# Side-chain substitutions in a minibinder against a Hyphomicrobiales ATPase

Target, an ATPase from Hyphomicrobiales: MRNPLLIVLSGCSGGGKSTILDALRNKGFPTIDEPGRRIVRHEMKQGGKSLPWDDPEAFARAAIDLAIEDHEAARAQGGVVFFDRSLIDAASFLRVVTGEESTSLIERYPYARSVFLTPPWQEIYVTDAERKHGFDDAIAEYERLVRDYSALGYEPIILPKTGVRERVDFILDALEA

Starting binder: MSEALKEIFEELKKLKDSGWDPETFRELLEQFRELREREDLDEEEREEILDMEVEIAEDFIVYLLFEKIRRR

In silico complex, binder last:
């Protein structure tokens, strides 16, 4: 099952995803912030322990719960909504940490078939003394996400390595087709 | 205030030079927490510091996750 109104942007960290989502928001599209980032911010502010470096399983399960809430709220809106990552990203994290698969859960919360992924892009990937090492991590993250979305029957669409305006036009043109 | 931020940025440099050592990362977060709790800050300033913490934490999360994968 797919829901063509719930559009996911995923991909590697540092690939320009936040800039794209800012531009979409400026065009008036509703966007939903990354569940993992919201968990981290909340826990750090409250002094909680559901953080990836303290209790990675608790973090992953909290991110899954939040992604489900996001999906339900966006579906109730009835219009196009862009997601900064998805339940699939959170479940992928849980699988890395615990080995637990979440396939049946994920099938209950369908997104649009086309998922837009930011590829690793060395020219915009910024690290200090560990540039090569950190970029390899971005590649591995990207490749894992491509595999996970594909295995669930989604179609990863790799964003061009262009400026934000062209990336947004690319996404919107793809959705009109 | 600017001296406290300078000390935090020096610790961030040490973290990166250490190869993202978890204990050095935890020490950096504690310094950010202490900075956010200063009585001379307003809520907007505290939120800005928290935003900086979250950005650094996101870089650490990417590193930590993929080090776990590579080590298995």
């Amino acid at each position: 099952m797919r829901n063509p109104l719930l559009i996911v942007l995923s991909g590697c960290s540092g690939g320009g995803k936040s800039t794209i989502l800012d531009a979409l928001r400026n065009k008036g599209f509703p966007t939903i912030d990354e569940p993992g980032r919201r968990i981290v911010r909340h826990e750090m502010k409250q002094g909680g322990k559901s953080l990836p470096w303290d209790d990675p399983e608790a973090f992953a399960r909290a991110a899954i719960d939040l992604a489900i809430e996001d999906h339900e709220a966006a579906r109730a809106q009835g219009g196009v909504v862009f997601f900064d990552r998805s339940l699939i990203d959170a479940a992928s994290f849980l699988r890395v940490v615990t080995g637990e698969e979440s396939t049946s859960l994920i099938e209950r919360y369908p997104y649009a078939r086309s998922v837009f992924l930011t590829p690793p892009w060395q020219e915009i990937y910024v690290t200090d003394a560990e540039r090569k090492h950190g970029f390899d991590d971005a590649i591995a993250e990207y490749e894992r996400l491509v595999r996970d979305y594909s295995a669930l029957g989604y179609e990863p669409i790799i964003l061009p390595k262009t400026g934000v305006r062209e990336r947004v036009d690319f996404i919107l043109d793809a959705l009109e087709a | 205030m600017s001296e406290a931020l300078k000390e935090i940025f020096e610790e961030l440099k040490k973290l990166k030079d250490s190869g993202w050592d978890p204990e050095t990362f935890r020490e950096l977060l504690e310094q950010f927490r202490e900075l956010r709790e200063r009585e001379d800050l307003d809520e907007e300033e505290r939120e800005e510091i928290l935003d900086m913490e979250v950005e650094i934490a996101e870089d650490f999360i990417v590193y930590l996750l993929f080090e776990k994968i590579r080590r298995r």

All structures and outcomes described here come from prediction, and no affinity was measured.

## 1. W20Y

The W20Y substitution, in a loop of the starting binder, left predicted affinity about the same. Neither tryptophan nor tyrosine made steady contact with the target, so exchanging one aromatic ring for another probably had little to act on. The starting design remained the template.

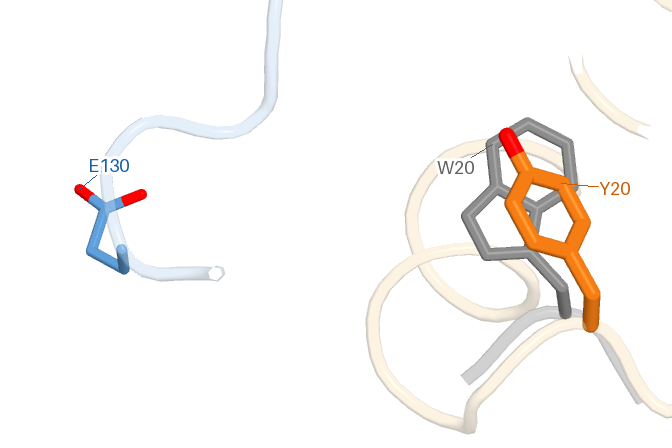
W20Y is shown near target Glu130, with the old side chain in gray, the new one in orange and the target in blue. Only one of the repeated predictions is pictured each time, with dashes for its possible hydrogen bonds; the text goes by what most predictions agree on, which may be fewer bonds.

## 2. I69M

With I69M, near the end of the binder's third helix, computed binding held level. Ile69 had packed against target Val96, and the longer, more flexible methionine kept that contact while also reaching target Arg144. The extra reach brought no evident benefit, and the substitution was not kept.

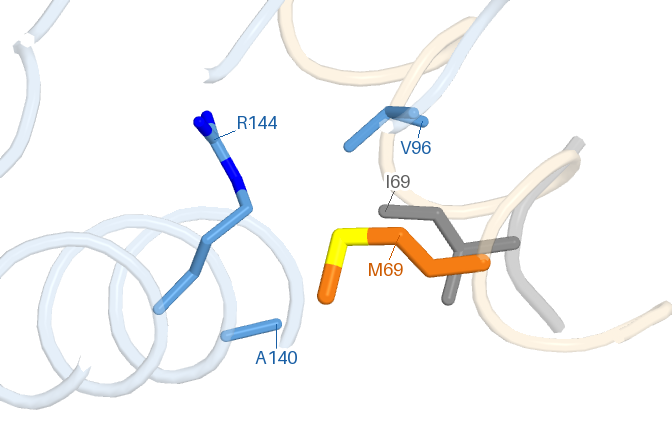
I69M is shown with target Val96, Ala140 and Arg144.

## 3. E67Q

E67Q, also in the third helix, came out even with the template in the prediction. Glu67 had only grazed target His133, and the neutral glutamine had no steady partner. Elsewhere, binder Val54 picked up packing against target Val40. The charge at position 67 seemed to matter little, and the template stayed as it was.

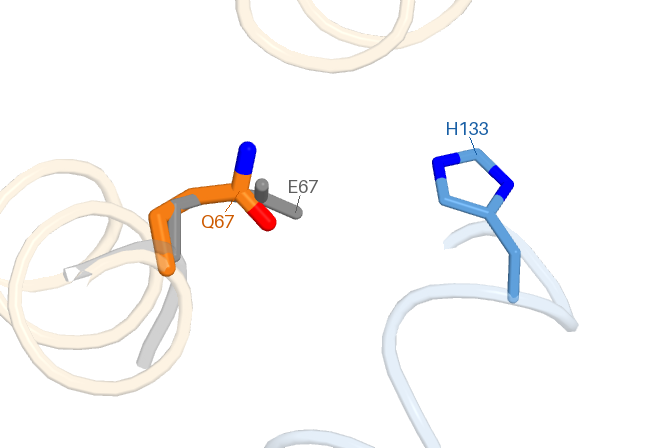
E67Q is shown with target His133.

## 4. E58K

Reversing a charge in the middle of the third helix with E58K made little difference to predicted affinity. Glu58 had packed against target Arg37 and formed a salt bridge with it, but also lay close to the like-charged target Glu34. Lysine bridged to Glu34 instead, while binder Asp51 and Glu55 paired with Arg37 and binder Val54 met target Val40. One arrangement of charges apparently substituted for another, and Glu58 was retained.

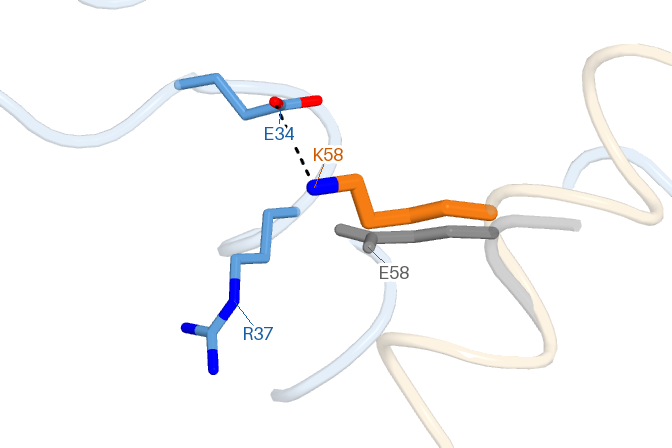
E58K is shown with target Glu34 and Arg37.

## 5. L65G

Computed binding was essentially unchanged by L65G. Leu65, in the third helix, had packed against target Phe93 and Val96, whereas glycine only brushed Val96, and binder Leu64 lost its contact with target Trp53. Removing hydrophobic packing and placing glycine in a helix would usually carry a cost, so the contacts did not explain this tolerance. Leucine stayed in the template.

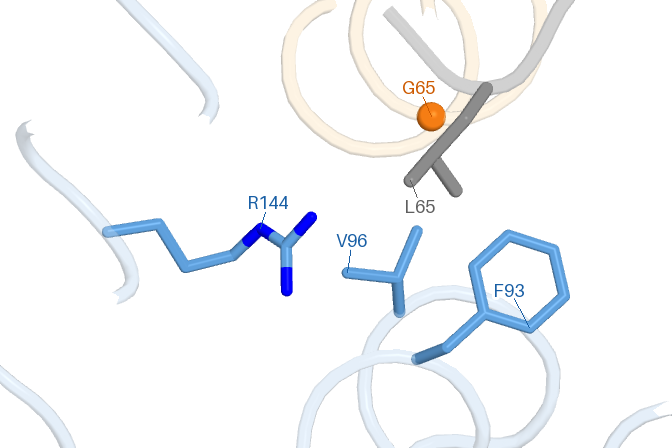
L65G is shown with target Phe93, Val96 and Arg144.

## 6. E58R

The E58R variant finished level with the template in the prediction. Arginine gave up the glutamate's contacts with target Arg37 and found no steady partner, while binder Glu55 again bridged to Arg37. Since glutamate, lysine and arginine fared alike, position 58 appeared to be permissive, perhaps because a neighboring acid could cover Arg37. The template was unchanged.

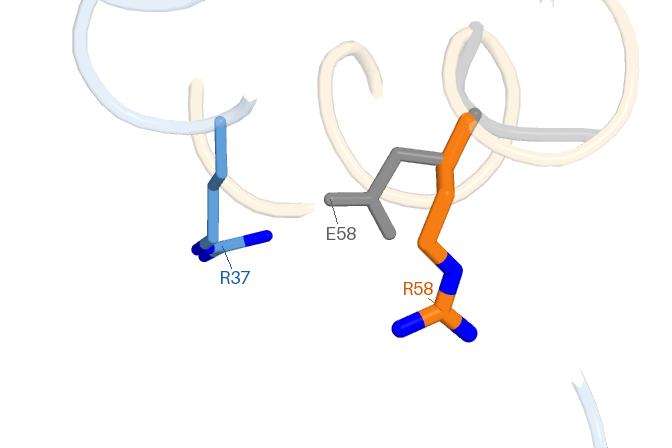
E58R is shown with target Arg37.

## 7. E47Y

Predicted affinity was lower with E47Y, early in the third helix. Glu47 had formed salt bridges with target Arg41 and Lys45, which project from the same face of a helix. The tyrosine variant could not be placed reliably on the target, so its contacts were uncertain. Loss of the negative charge was a plausible cause, and the variant was dropped.

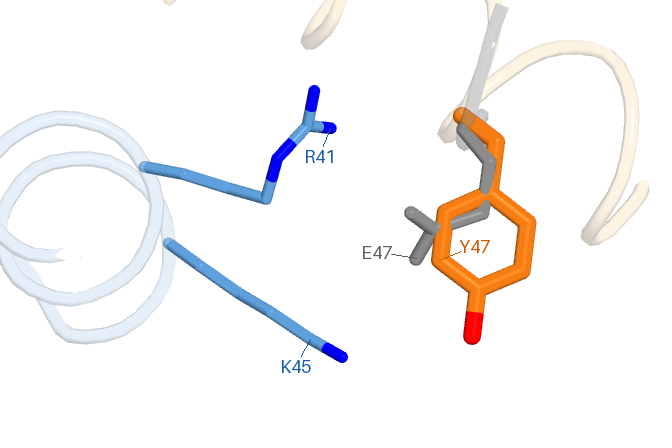
E47Y is shown with target Arg41 and Lys45.

## 8. E47Q

Computed binding went down with E47Q. Glutamine, close to glutamate in size and shape, formed a hydrogen bond with target Arg41, but the salt bridges to Arg41 and Lys45 were gone. This comparison suggested that the site depended on the charge itself, for which a neutral polar group was an incomplete replacement. Glu47 stayed.

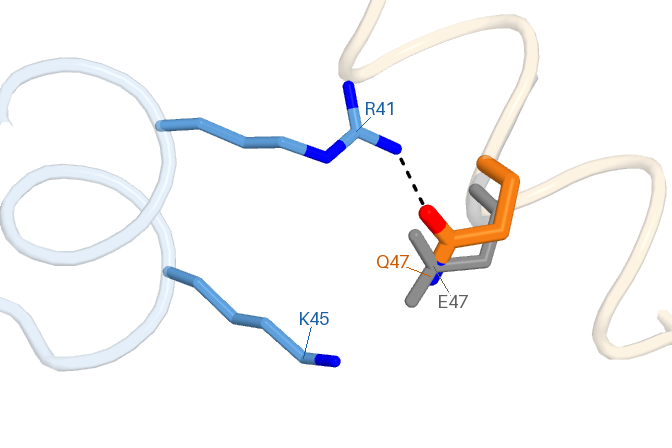
E47Q is shown with target Arg41 and Lys45.

## 9. E47L

E47L came out behind the template in the prediction. In place of the glutamate's salt bridges, leucine made only glancing contact with target Arg41 and Lys45. Binder Val54 gained packing on target Val40, while binder Arg26 lost its salt bridge to target Asp54. A hydrophobic side chain seemed a poor partner for these basic residues, and it was not adopted.

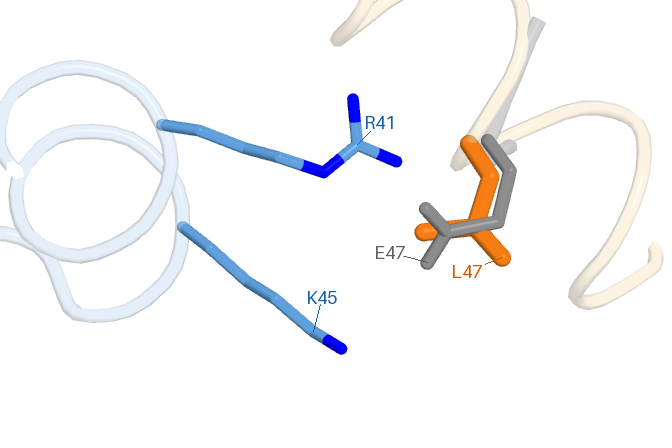
E47L is shown with target Arg41 and Lys45.

## 10. D51L

One helical turn further along, D51L gave lower predicted affinity. Asp51 had formed a salt bridge with target Arg41, sharing that partner with binder Glu47. The leucine variant yielded no dependable model of the complex, leaving its contacts unknown. The result was consistent with Arg41 favoring acidic partners at both positions, and Asp51 was retained.

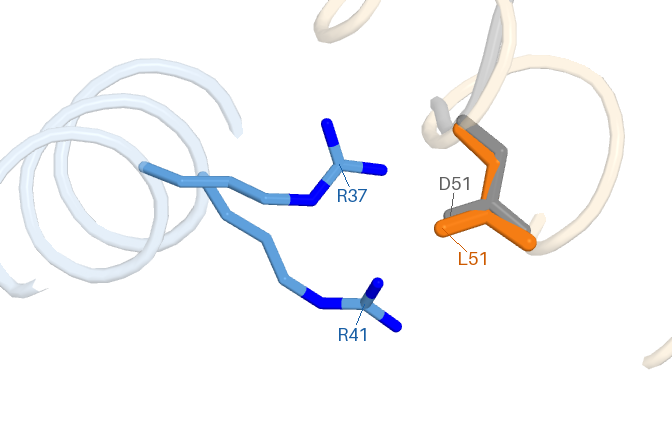
D51L is shown with target Arg37 and Arg41.

## 11. L50G

With L50G, computed binding went down sharply. Leu50 sat in the third helix between binder Glu47 and Asp51 and packed against target Arg41 and Lys45, whose long hydrocarbon stems can support a nonpolar neighbor. The glycine variant had no convincing placement on the target. Lost packing, a less stable helix or both could have been responsible, and the template kept its leucine.

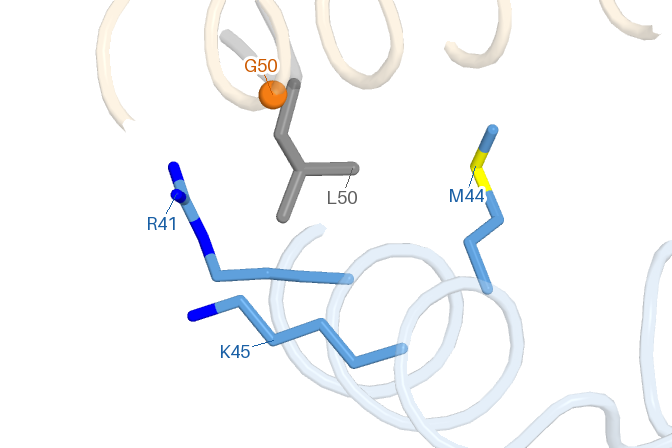
L50G is shown with target Arg41, Met44 and Lys45.

## 12. K68I

Predicted affinity was higher with K68I, near the end of the third helix. Lys68 had made no steady contact with the target, whereas isoleucine packed against target Val96. The branched, nonpolar side chain probably suited this hydrophobic surface better than a flexible, charged one, adding to the patch already touched by binder Leu65 and Ile69. This variant became the template.

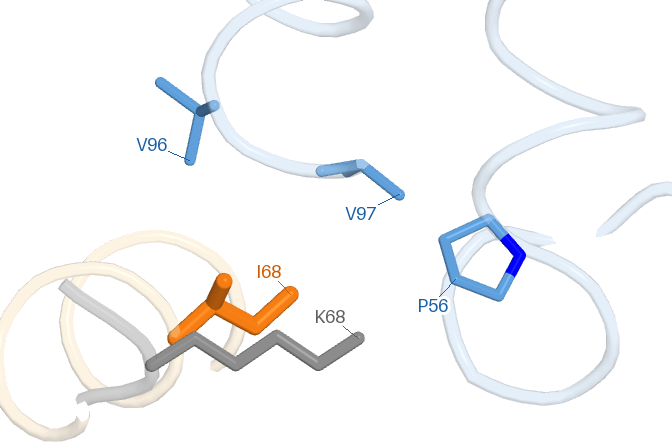
K68I is shown with target Pro56, Val96 and Val97.

## 13. D17G

D17G, in the binder's first helix, fell behind the new template in the prediction. Asp17 had only skimmed target Glu130, and glycine made no steady contact. Farther away, binder Ala57 lost its packing on target Met44. So marginal a contact at position 17 hardly explained the decline, though glycine may have loosened the helix and shifted the binder. The substitution was discarded.

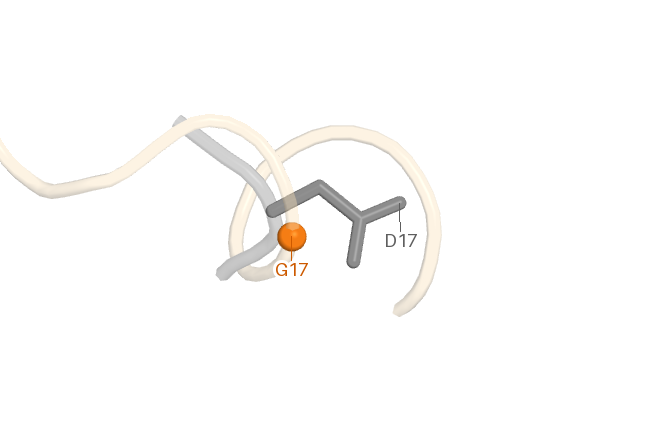
D17G is shown alone, with no target residue near enough to be drawn.

## 14. A57M

A57M, in the middle of the third helix, made predicted affinity much lower. Alanine had packed against target Met44 and Trp53, and methionine touched the same residues, but binder Ile68 lost its contact with target Val96. The larger side chain may have acted as a wedge in a tight space, easing the end of the helix away from the target. Ala57 was kept.

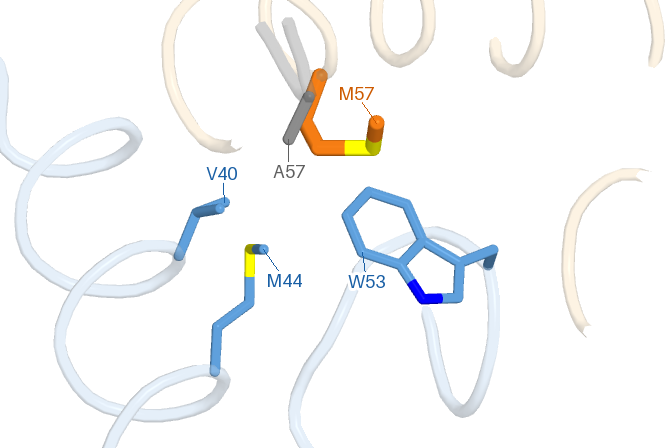
A57M is shown with target Val40, Met44 and Trp53.

## 15. E47R

The E47R variant came out far behind in the prediction. In this template, Glu47 made a hydrogen bond involving the backbone with target Arg41, as well as its salt bridges to Arg41 and Lys45. Arginine made only slight contact with Arg41, and binder Ala57 lost its packing on target Met44. Reversing the charge probably replaced attraction with repulsion, in keeping with the smaller setbacks from the uncharged replacements. The template did not change.

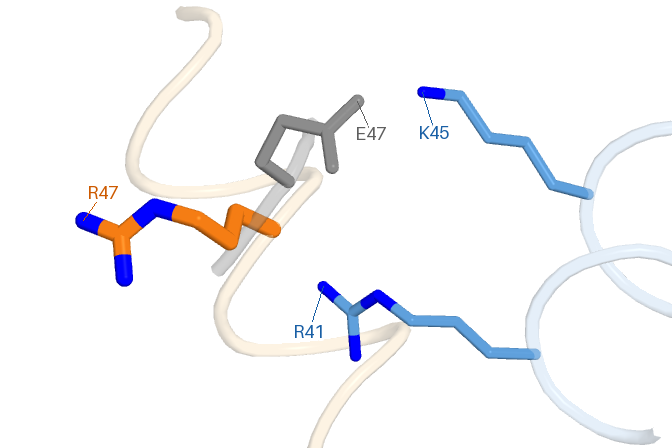
E47R is shown with target Arg41 and Lys45.

## 16. K16R and F66R

When K16R in the first helix and F66R in the third were introduced together, computed binding went up. Lys16 had lightly touched target Asp128 and Glu130, whereas Arg16 lay near the like-charged target Arg131, with no obvious advantage. Phe66 had packed against target Asp137. Arg66 kept that packing, added a salt bridge to Asp137, reached target Ala140 and formed a hydrogen bond with the backbone of target Asp136.

Elsewhere, binder Arg26 gained packing on target Trp53, and binder Leu29 and Leu50 on target Met44. Arginine seemed a good chemical match for the acidic surface facing position 66, but neither substitution was tested alone, so the gain could not be assigned to either. Both were carried into the template.

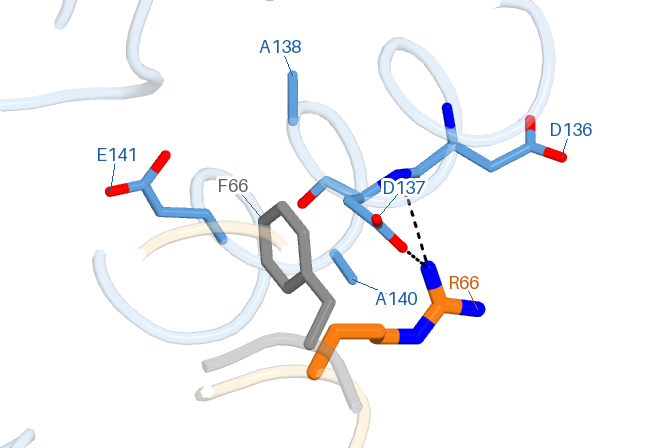
F66R is shown with target Asp136, Asp137, Ala138, Ala140 and Glu141.

## 17. I69E

I69E moved ahead of the template in the prediction. Glutamate packed against target Val96, as isoleucine had. Binder Ile61 gained contact with target Phe93 and binder Ile68 with target Val97, while binder Arg66 lost its salt bridge to target Asp137. The gain may have reflected a closer seating of the helix on the hydrophobic patch, which the earlier methionine had not produced on the starting template. Nearby target Arg144 and Arg147 might also favor an acid, although no salt bridge to them appeared. The substitution was kept.

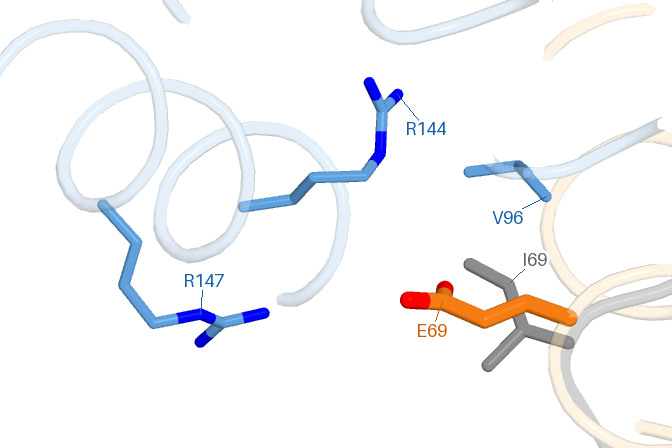
I69E is shown with target Val96, Arg144 and Arg147.

## The resulting design

The best design combined K16R, F66R, K68I and I69E. Its predicted affinity was much higher than that of the starting binder, and its interface was modelled with confidence.

Final binder: MSEALKEIFEELKKLRDSGWDPETFRELLEQFRELREREDLDEEEREEILDMEVEIAEDFIVYLLREIERRR

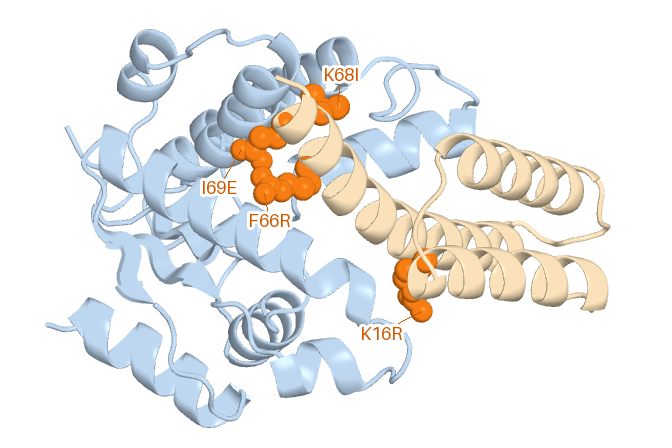
The whole final complex is shown with the target in pale blue, the binder in pale orange and the side chains that differ from the start as orange spheres.

## What the predictions favored against this target

The third helix carried most of the modelled interface. Facing target Arg41 and Lys45, the predictions favored acids at binder positions 47 and 51, with leucine between them at 50. At the center, they favored a small alanine at 57 against target Trp53. Binder Phe25, Leu29, Phe60, Ile61 and Leu64 also packed around that tryptophan, although none was varied.

Toward the end of the helix, the predictions favored hydrophobic isoleucine at 68 against target Val96 and Val97, with glutamate beside it at 69. Arginine at 66, facing target Asp137, was favored only as tested together with Arg16, and its salt bridge did not persist in the best design. Positions 20, 58, 65 and 67 tolerated the replacements tried.

The changes to avoid, on these predictions, were removing the negative charge at 47 or 51 and placing glycine at 17, and above all reversing the charge at 47, stripping the side chain from 50 or adding bulk at 57.